# Mutating a minibinder against a DUF892 family protein

The target was a DUF892 family protein from Posidoniimonas.

Target sequence: MLSDALDIYLNDHLAVLVAERELCQRMEQENEQTPLAGYLQEHRGLCEEGERIVRDLLKSRGANASSLKTTAAWLAEKLGRLKLNGQITGYAPASRVLELEGLTVATQARLMLWRCLSASGVTFAGEPSPDWDELCDQADRQLAELRALQSAAAADAFGDA

Starting binder sequence: NELILKAIKYLKKFMKEFAKDFKEHKKELKEYGDGGMEEVDKMGDEAMEWLKEMLKKLEEMAQ

This is the structural model for those sequences.
């Protein structure tokens, strides 16, 4: 259809994936000694896979990843790590709730990306296309797990404290 | 006081890690990006300057 529109769409999602990866890395550092750490490591791996897929698709289309969009997303998330009051006074449980919501929103966006690419019929030059159904299933499983994790975080943060 | 000193130590560590991570980000952009490295460098410099101003204010508060 409109090739420039697809490249814009891909770059907007790439920026979201970069921010999602950086958020996940921050959460991993904050939760190294908890059961959440294993999930976050897996989640970050799926973000990195998604980034690679989007970059490969842009490359096969003769397009480039947007340095400005990805840098803006990268900076926003990196500087968001500056929670001096939280780092000085301890990690606030409510921050965990909001961070898991952020991962949930980003995971939903990634699911929509995979559905859009599947429906578009896009192909990769000289390579087999990713298994879009598998990628969607992965994102769906993450959404289910994030729902449980967010409920547990909310109980910890807001339950009869 | 002790809280301000902890914040100074944290911010210094953060700035060191930020500089390292930004270099890695730029390497990725050189491989896959569309150029624009002059503006990317400007964005990184502005972020570091903001961090330096925060550090300066914290150090003044510690005196």

All structures and binding outcomes described here were computed, and none was measured.

## 1. H25F

The H25F candidate was predicted to bind the target more avidly than the starting design, which served as the first template. In the binder's first helix, His25 had hydrogen-bonded to target Thr71 and rested against Thr71 and Trp74. Phenylalanine gave up the hydrogen bond, kept both neighbours and also reached target Val18 and Thr70. Broader nonpolar contact apparently outweighed the polar bond. This candidate became the template.

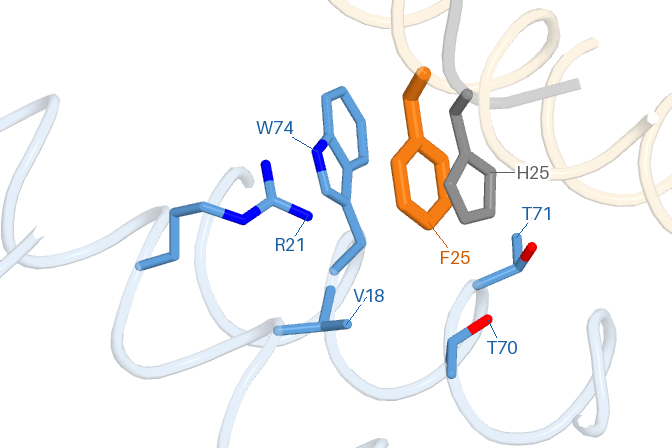
H25F beside target Val18, Arg21, Thr70, Thr71 and Trp74, with the old side chain gray, the new one orange and target residues blue. Throughout, dashed lines are the polar contacts of just the one model drawn; a bond that most other predictions lack is treated as absent in the text.

## 2. Y32N

With Y32N, predicted binding held steady. Tyr32, late in the binder's first helix, had lain across target Leu14, Arg55, Ala65, Ser66, Ser67 and Thr70, whereas asparagine touched only Arg55. Binder Leu29 and Asp34 also lost contacts with target Ser67, but Asp34 gained a salt bridge to target Arg55, which may have compensated. The template was unchanged.

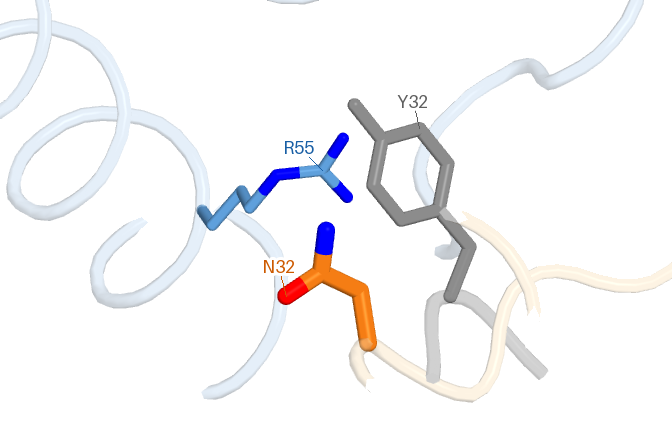
Y32N beside target Arg55, with the old binder overlaid on the new pose.

## 3. D34E

The D34E candidate's affinity was estimated to be lower than the template's. From the binder's loop, Asp34 had touched target Asn64 and hydrogen-bonded to both the backbone and side chain of target Ser67. Glutamate kept the side-chain bond, met target Ala65 and formed a salt bridge with Arg55, but lost the backbone bond. The charge was the same, so the extra length probably spoiled the fit.

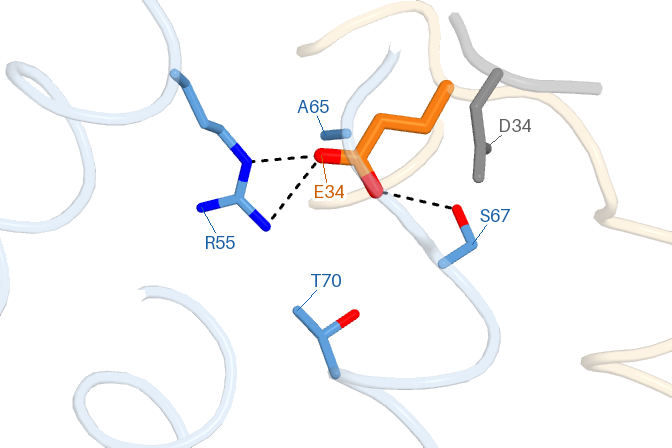
D34E with target Arg55, Ala65, Ser67 and Thr70, the old binder overlaid on the new pose.

## 4. L3K+L51H

The predicted consequence of L3K+L51H was greatly weakened binding. Binder Leu3 had made no lasting target contact, while Leu51, in the second helix, had rested on target Leu79. The candidate could not be placed reliably on the target. Losing either leucine might have disturbed the interface or the binder's own fold, and their effects could not be separated.

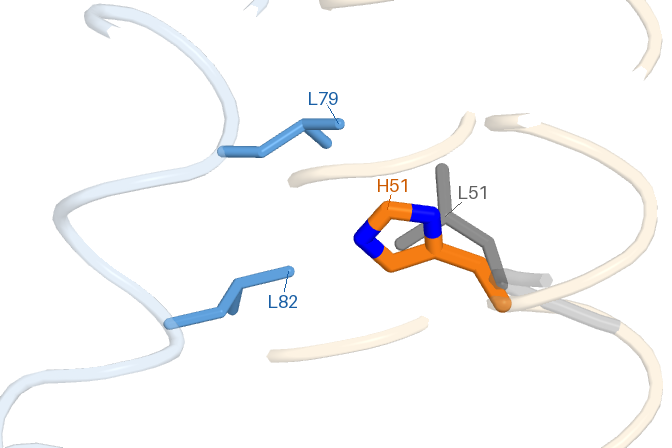
L51H near target Leu79 and Leu82, with the candidate overlaid on the template's pose.

## 5. L29S+L51F

The L29S+L51F candidate was expected to bind far less avidly than the template. Binder Leu29 had touched target Ser67, and binder Leu51 target Leu79. Serine removed nonpolar surface and phenylalanine added bulk, but no dependable complex emerged to show which mattered.

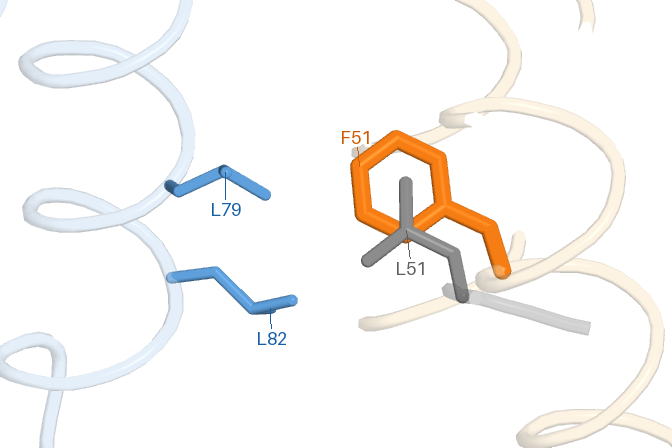
L51F near target Leu79 and Leu82.

## 6. G36M

With G36M, modelled binding stayed about the same. Gly36, in the binder's loop, had only grazed target Ser67 and Leu68. Methionine settled against Leu68, a reasonable hydrophobic pairing that brought no clear benefit by itself. The template kept its glycine.

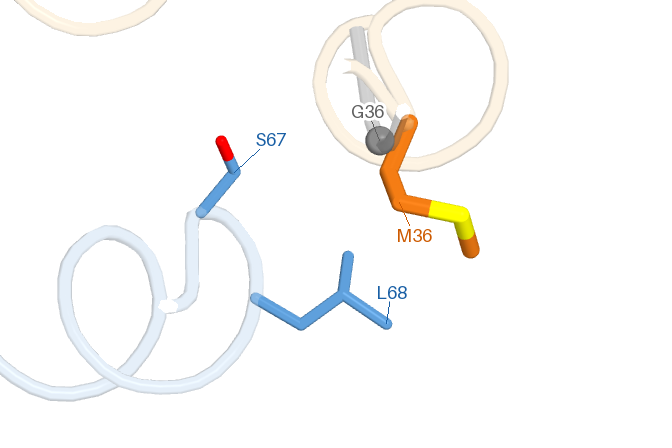
G36M beside target Ser67 and Leu68.

## 7. F18R+E28R

Affinity for F18R+E28R was estimated to be far below the template's. In the binder's first helix, Phe18 had nestled among target Trp74, Leu75 and Leu79. Binder Glu28 had formed a salt bridge with target Arg21 while lying near the like-charged Glu51.

The candidate's binding position was uncertain. Arginine at 28 could have eased one repulsion while creating another, and arginine at 18 brought charge to a hydrophobic patch. Either may have contributed.

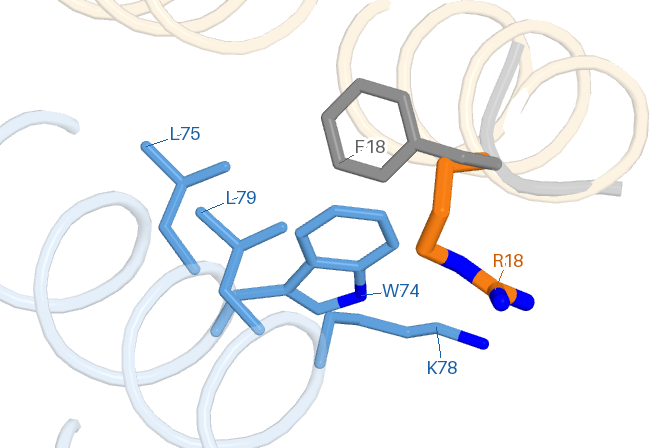
F18R with target Trp74, Leu75, Lys78 and Leu79, the candidate overlaid on the template's pose.

## 8. D34N

The computed consequence of D34N was weakened binding. Although close to aspartate in size, asparagine in the binder's loop lost the hydrogen bonds to target Ser67 and the contact with Asn64, touching Ala65 instead. Together with D34E, this suggested that the site favored both the charge and the short reach of aspartate.

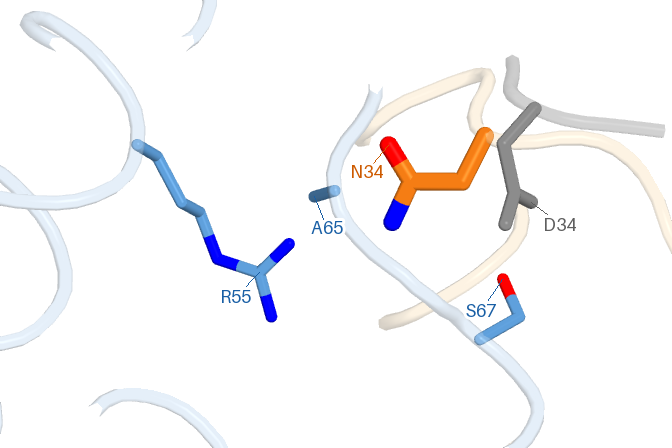
D34N with target Arg55, Ala65 and Ser67, the old binder overlaid on the new pose.

## 9. M43N

The M43N candidate was predicted to bind much less avidly than the template. Met43, in the binder's second helix, had covered target Thr71, Ala72 and Leu75. With asparagine, no convincing bound arrangement was found. A short, polar amide was probably a poor substitute for methionine on this largely nonpolar surface.

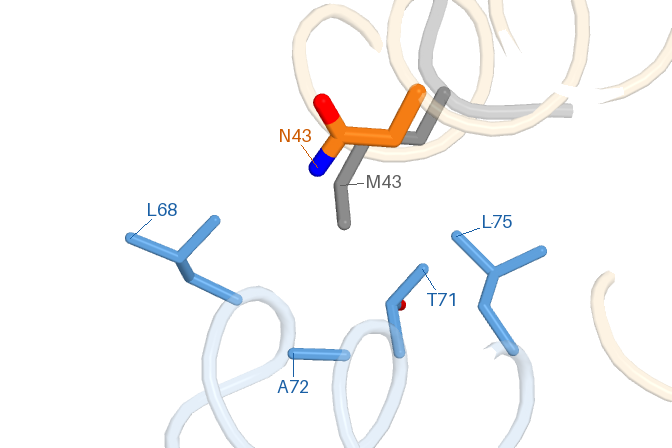
M43N near target Leu68, Thr71, Ala72 and Leu75.

## 10. F22E

With F22E, predicted binding weakened. Phe22, in the binder's first helix, had leaned on target Trp74, and glutamate still did, although binder Tyr32 lost touch with target Ala65. Keeping a contact did not guarantee keeping its value: a carboxylate was presumably a poorer partner for the indole ring than a phenyl group.

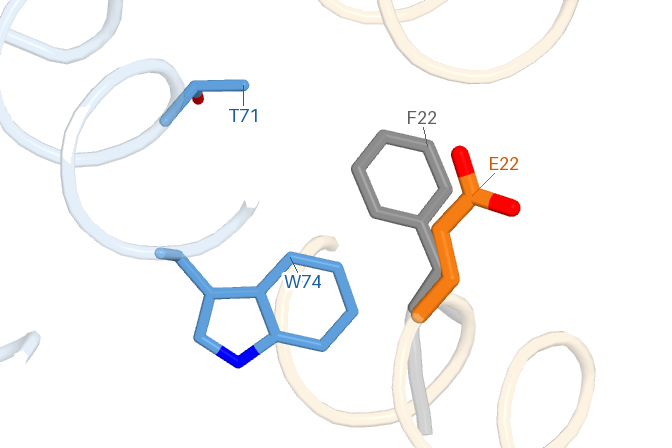
F22E beside target Thr71 and Trp74.

## 11. F18W

The F18W candidate's estimated affinity was far lower than the template's. Binder Phe18 had fitted against target Trp74, Leu75 and Leu79, but tryptophan yielded no trustworthy complex. Aromatic character alone seemed insufficient, perhaps because the larger ring system lacked room.

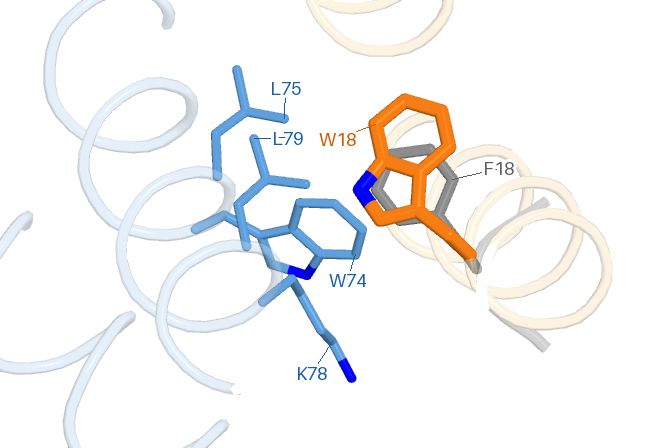
F18W among target Trp74, Leu75, Lys78 and Leu79.

## 12. F14V+M43F

The modelled consequence of F14V+M43F was much weaker binding. Phe14, in the binder's first helix, had contacted target Leu79 and Leu82, and binder Met43 had covered target Thr71, Ala72 and Leu75. The new contacts could not be established. Both mutations preserved hydrophobicity, which pointed to a problem of shape at one or both positions.

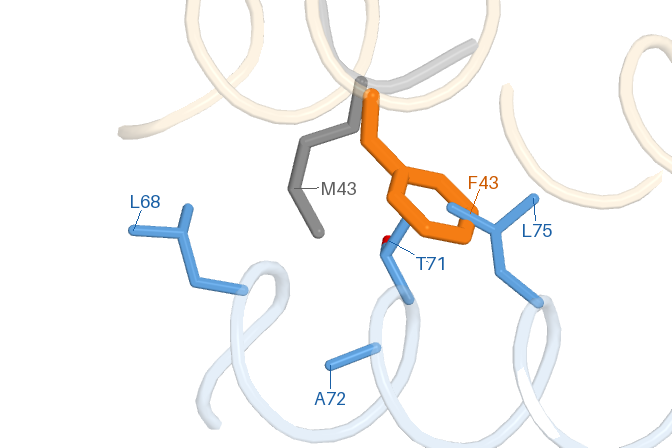
M43F with target Leu68, Thr71, Ala72 and Leu75, the candidate overlaid on the template's pose.

## 13. G36M+M54L

The G36M+M54L candidate was expected to bind more avidly than the template. Binder Met36 again lay against target Leu68. In the binder's second helix, Met54 had lacked a stable target contact, and leucine only brushed target Leu84.

Because G36M alone had been neutral, the gain appeared to need M54L, either independently or in combination. So faint a contact did not explain it. Both mutations were carried forward, joining H25F in the template.

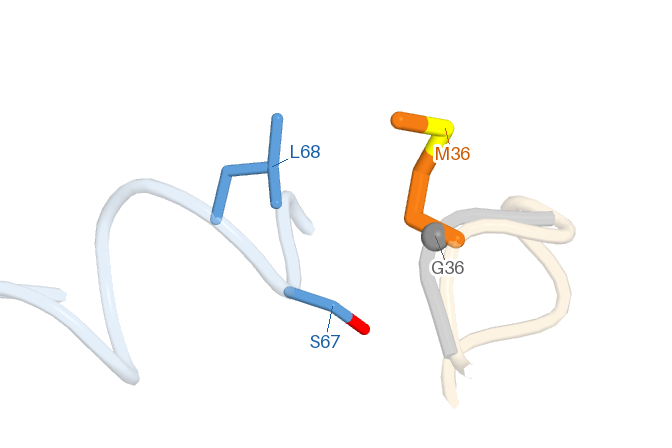
G36M next to target Ser67 and Leu68.

## 14. D34L

With D34L, computed binding weakened sharply relative to the new template, and the binder's placement became unreliable. A leucine side chain could not reproduce the hydrogen bonds from binder Asp34 to target Ser67. The loss was consistent with this loop position needing a short, charged hydrogen-bond acceptor.

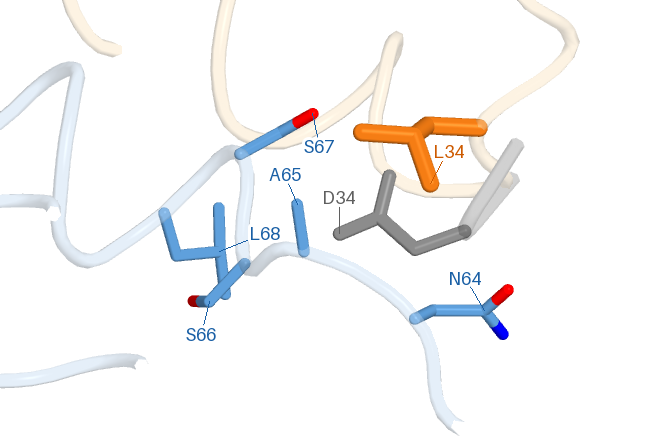
D34L with target Asn64, Ala65, Ser66, Ser67 and Leu68, the candidate overlaid on the template's pose.

## 15. F22H

The F22H candidate's affinity was estimated to fall far short of the template's. Binder Phe22 had contacted target Thr71 and Trp74 in this template, whereas histidine left the complex poorly defined. As with glutamate, greater polarity seemed unwelcome beside Trp74, even in an aromatic ring.

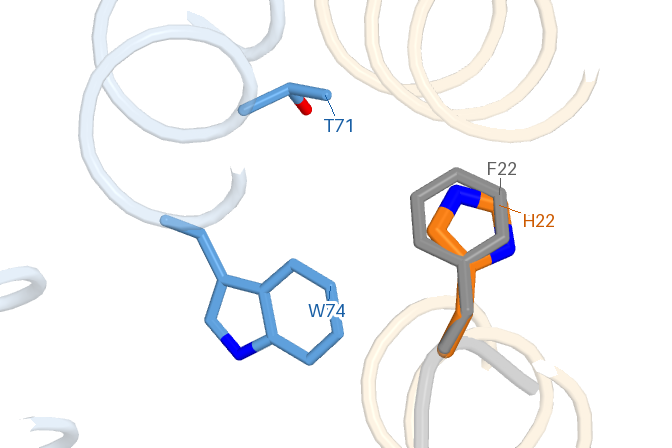
F22H beside target Thr71 and Trp74, with the candidate overlaid on the template's pose.

## 16. F14I+V40S

The predicted consequence of F14I+V40S was a large loss of binding. Binder Phe14 had reached target Lys78, Leu79 and Leu82, while isoleucine kept only Leu82 and added Arg81. Val40, in the binder's second helix, had touched target Ser67 and Thr71, while serine lost Ser67 and hydrogen-bonded to Thr71.

Binder Phe25 also parted from target Val18, and binder Tyr32 from target Ser66 and Thr70. The new hydrogen bond apparently could not offset the looser packing, though neither mutation could be blamed alone.

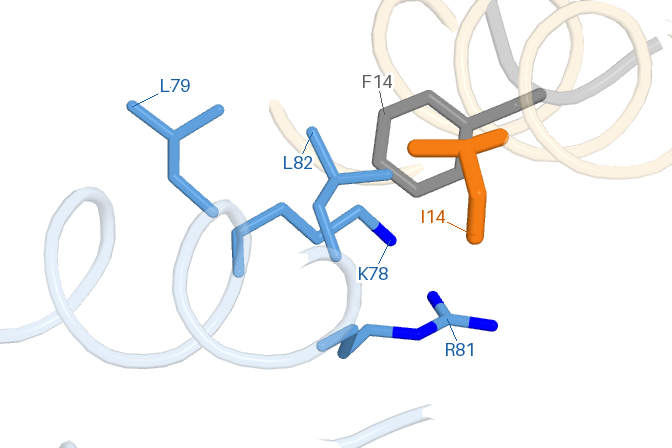
F14I near target Lys78, Leu79, Arg81 and Leu82.

## 17. L11Y

The L11Y candidate was predicted to bind about as well as the template. Leu11, in the binder's first helix, had scarcely reached target Leu82, and tyrosine made fuller contact. Binder Tyr10 and Phe14 already covered that residue, perhaps leaving little to gain. The mutation was not retained.

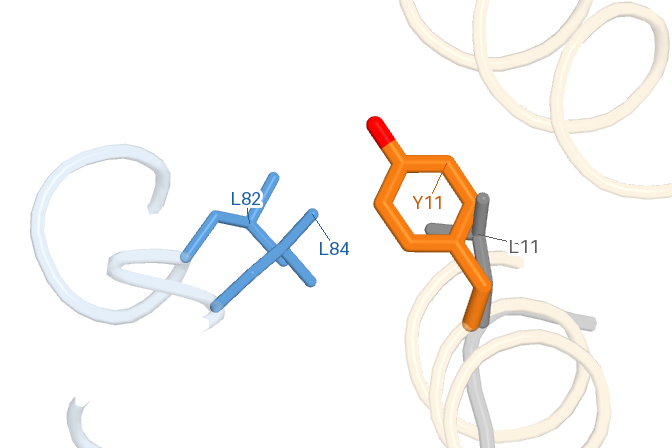
L11Y near target Leu82 and Leu84.

## 18. L3K+A47M

With L3K+A47M, modelled binding weakened greatly. Binder Leu3 had skimmed target Ile88, and lysine found no lasting partner. In the binder's second helix, replacing Ala47 with methionine turned marginal contact with target Leu75 and Leu79 into close packing.

Binder Trp50 also gained contact with target Leu79, and binder Asp34 a backbone hydrogen bond to target Ala65. However, binder Phe14 lost target Leu79, and binder Phe18 and Asp21 no longer lay against target Lys78. Methionine may have crowded the first helix, or lysine may have unsettled the fold. Neither was tested alone.

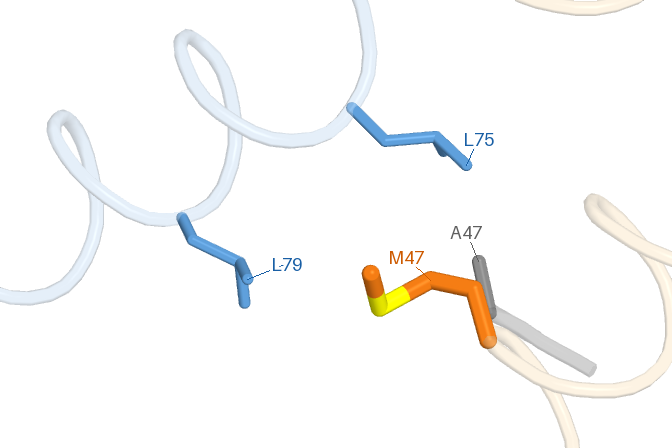
A47M beside target Leu75 and Leu79.

## 19. L3V+D21W

Affinity for L3V+D21W was estimated to be much lower than the template's. Binder Leu3 had been peripheral, whereas Asp21, in the first helix, had touched target Trp74 and formed a salt bridge with Lys78, despite the nearby negative charge of target Glu22. No reliable complex was obtained. Trading that bridge for a bulky ring was a plausible cause, but a role for L3V could not be excluded.

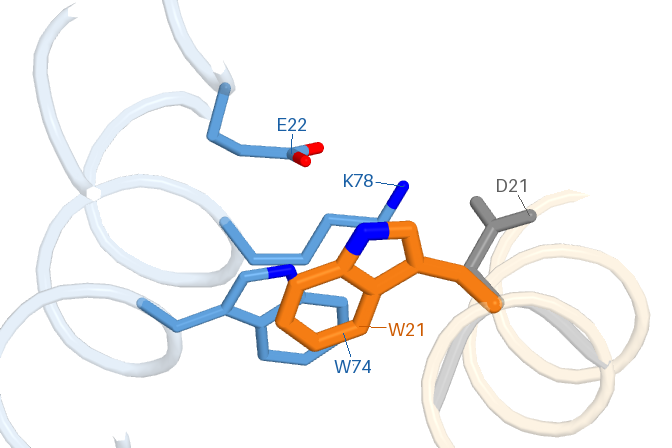
D21W with target Glu22, Trp74 and Lys78, the candidate overlaid on the template's pose.

## What the predictions favored

The best design was H25F+G36M+M54L, with a confidently modelled interface and far better predicted binding than the starting design.

Final binder sequence: NELILKAIKYLKKFMKEFAKDFKEFKKELKEYGDGMMEEVDKMGDEAMEWLKELLKKLEEMAQ

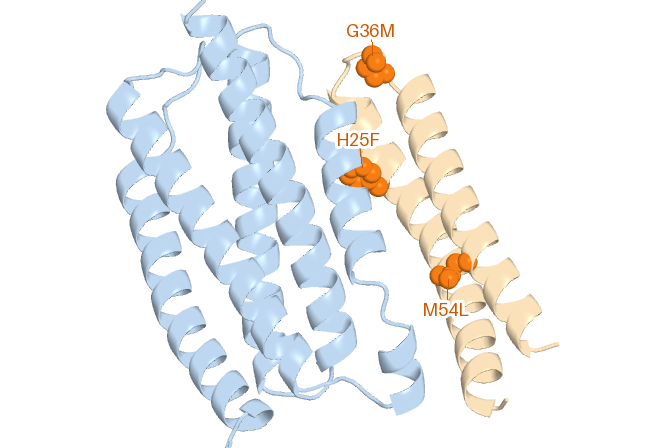
The final complex, with the target pale blue, the binder pale orange and the side chains changed by H25F+G36M+M54L as orange spheres.

The predictions favored a closely fitted hydrophobic face along target Thr71, Trp74, Leu75, Leu79 and Leu82. The binder supplied it with phenylalanines at 14, 18, 22 and 25, supported by Val40, Met43 and Leu51. Single mutations gave the clearest case for Phe18, Phe22, Phe25 and Met43. Binder Met36 and Leu54 were favored as a pair, while positions 11 and 32 each tolerated the one alternative tried.

Among polar contacts, the best supported was binder Asp34 with target Ser67, where longer, neutral and nonpolar replacements all lowered predicted binding. The salt bridges from binder Asp21 and Glu28 to target Lys78 and Arg21, respectively, remained in the final design, although their individual worth was not isolated.

Against this target, the predictions argued for keeping aspartate at binder position 34, avoiding polar side chains at 22 and 43, and avoiding a larger ring at 18.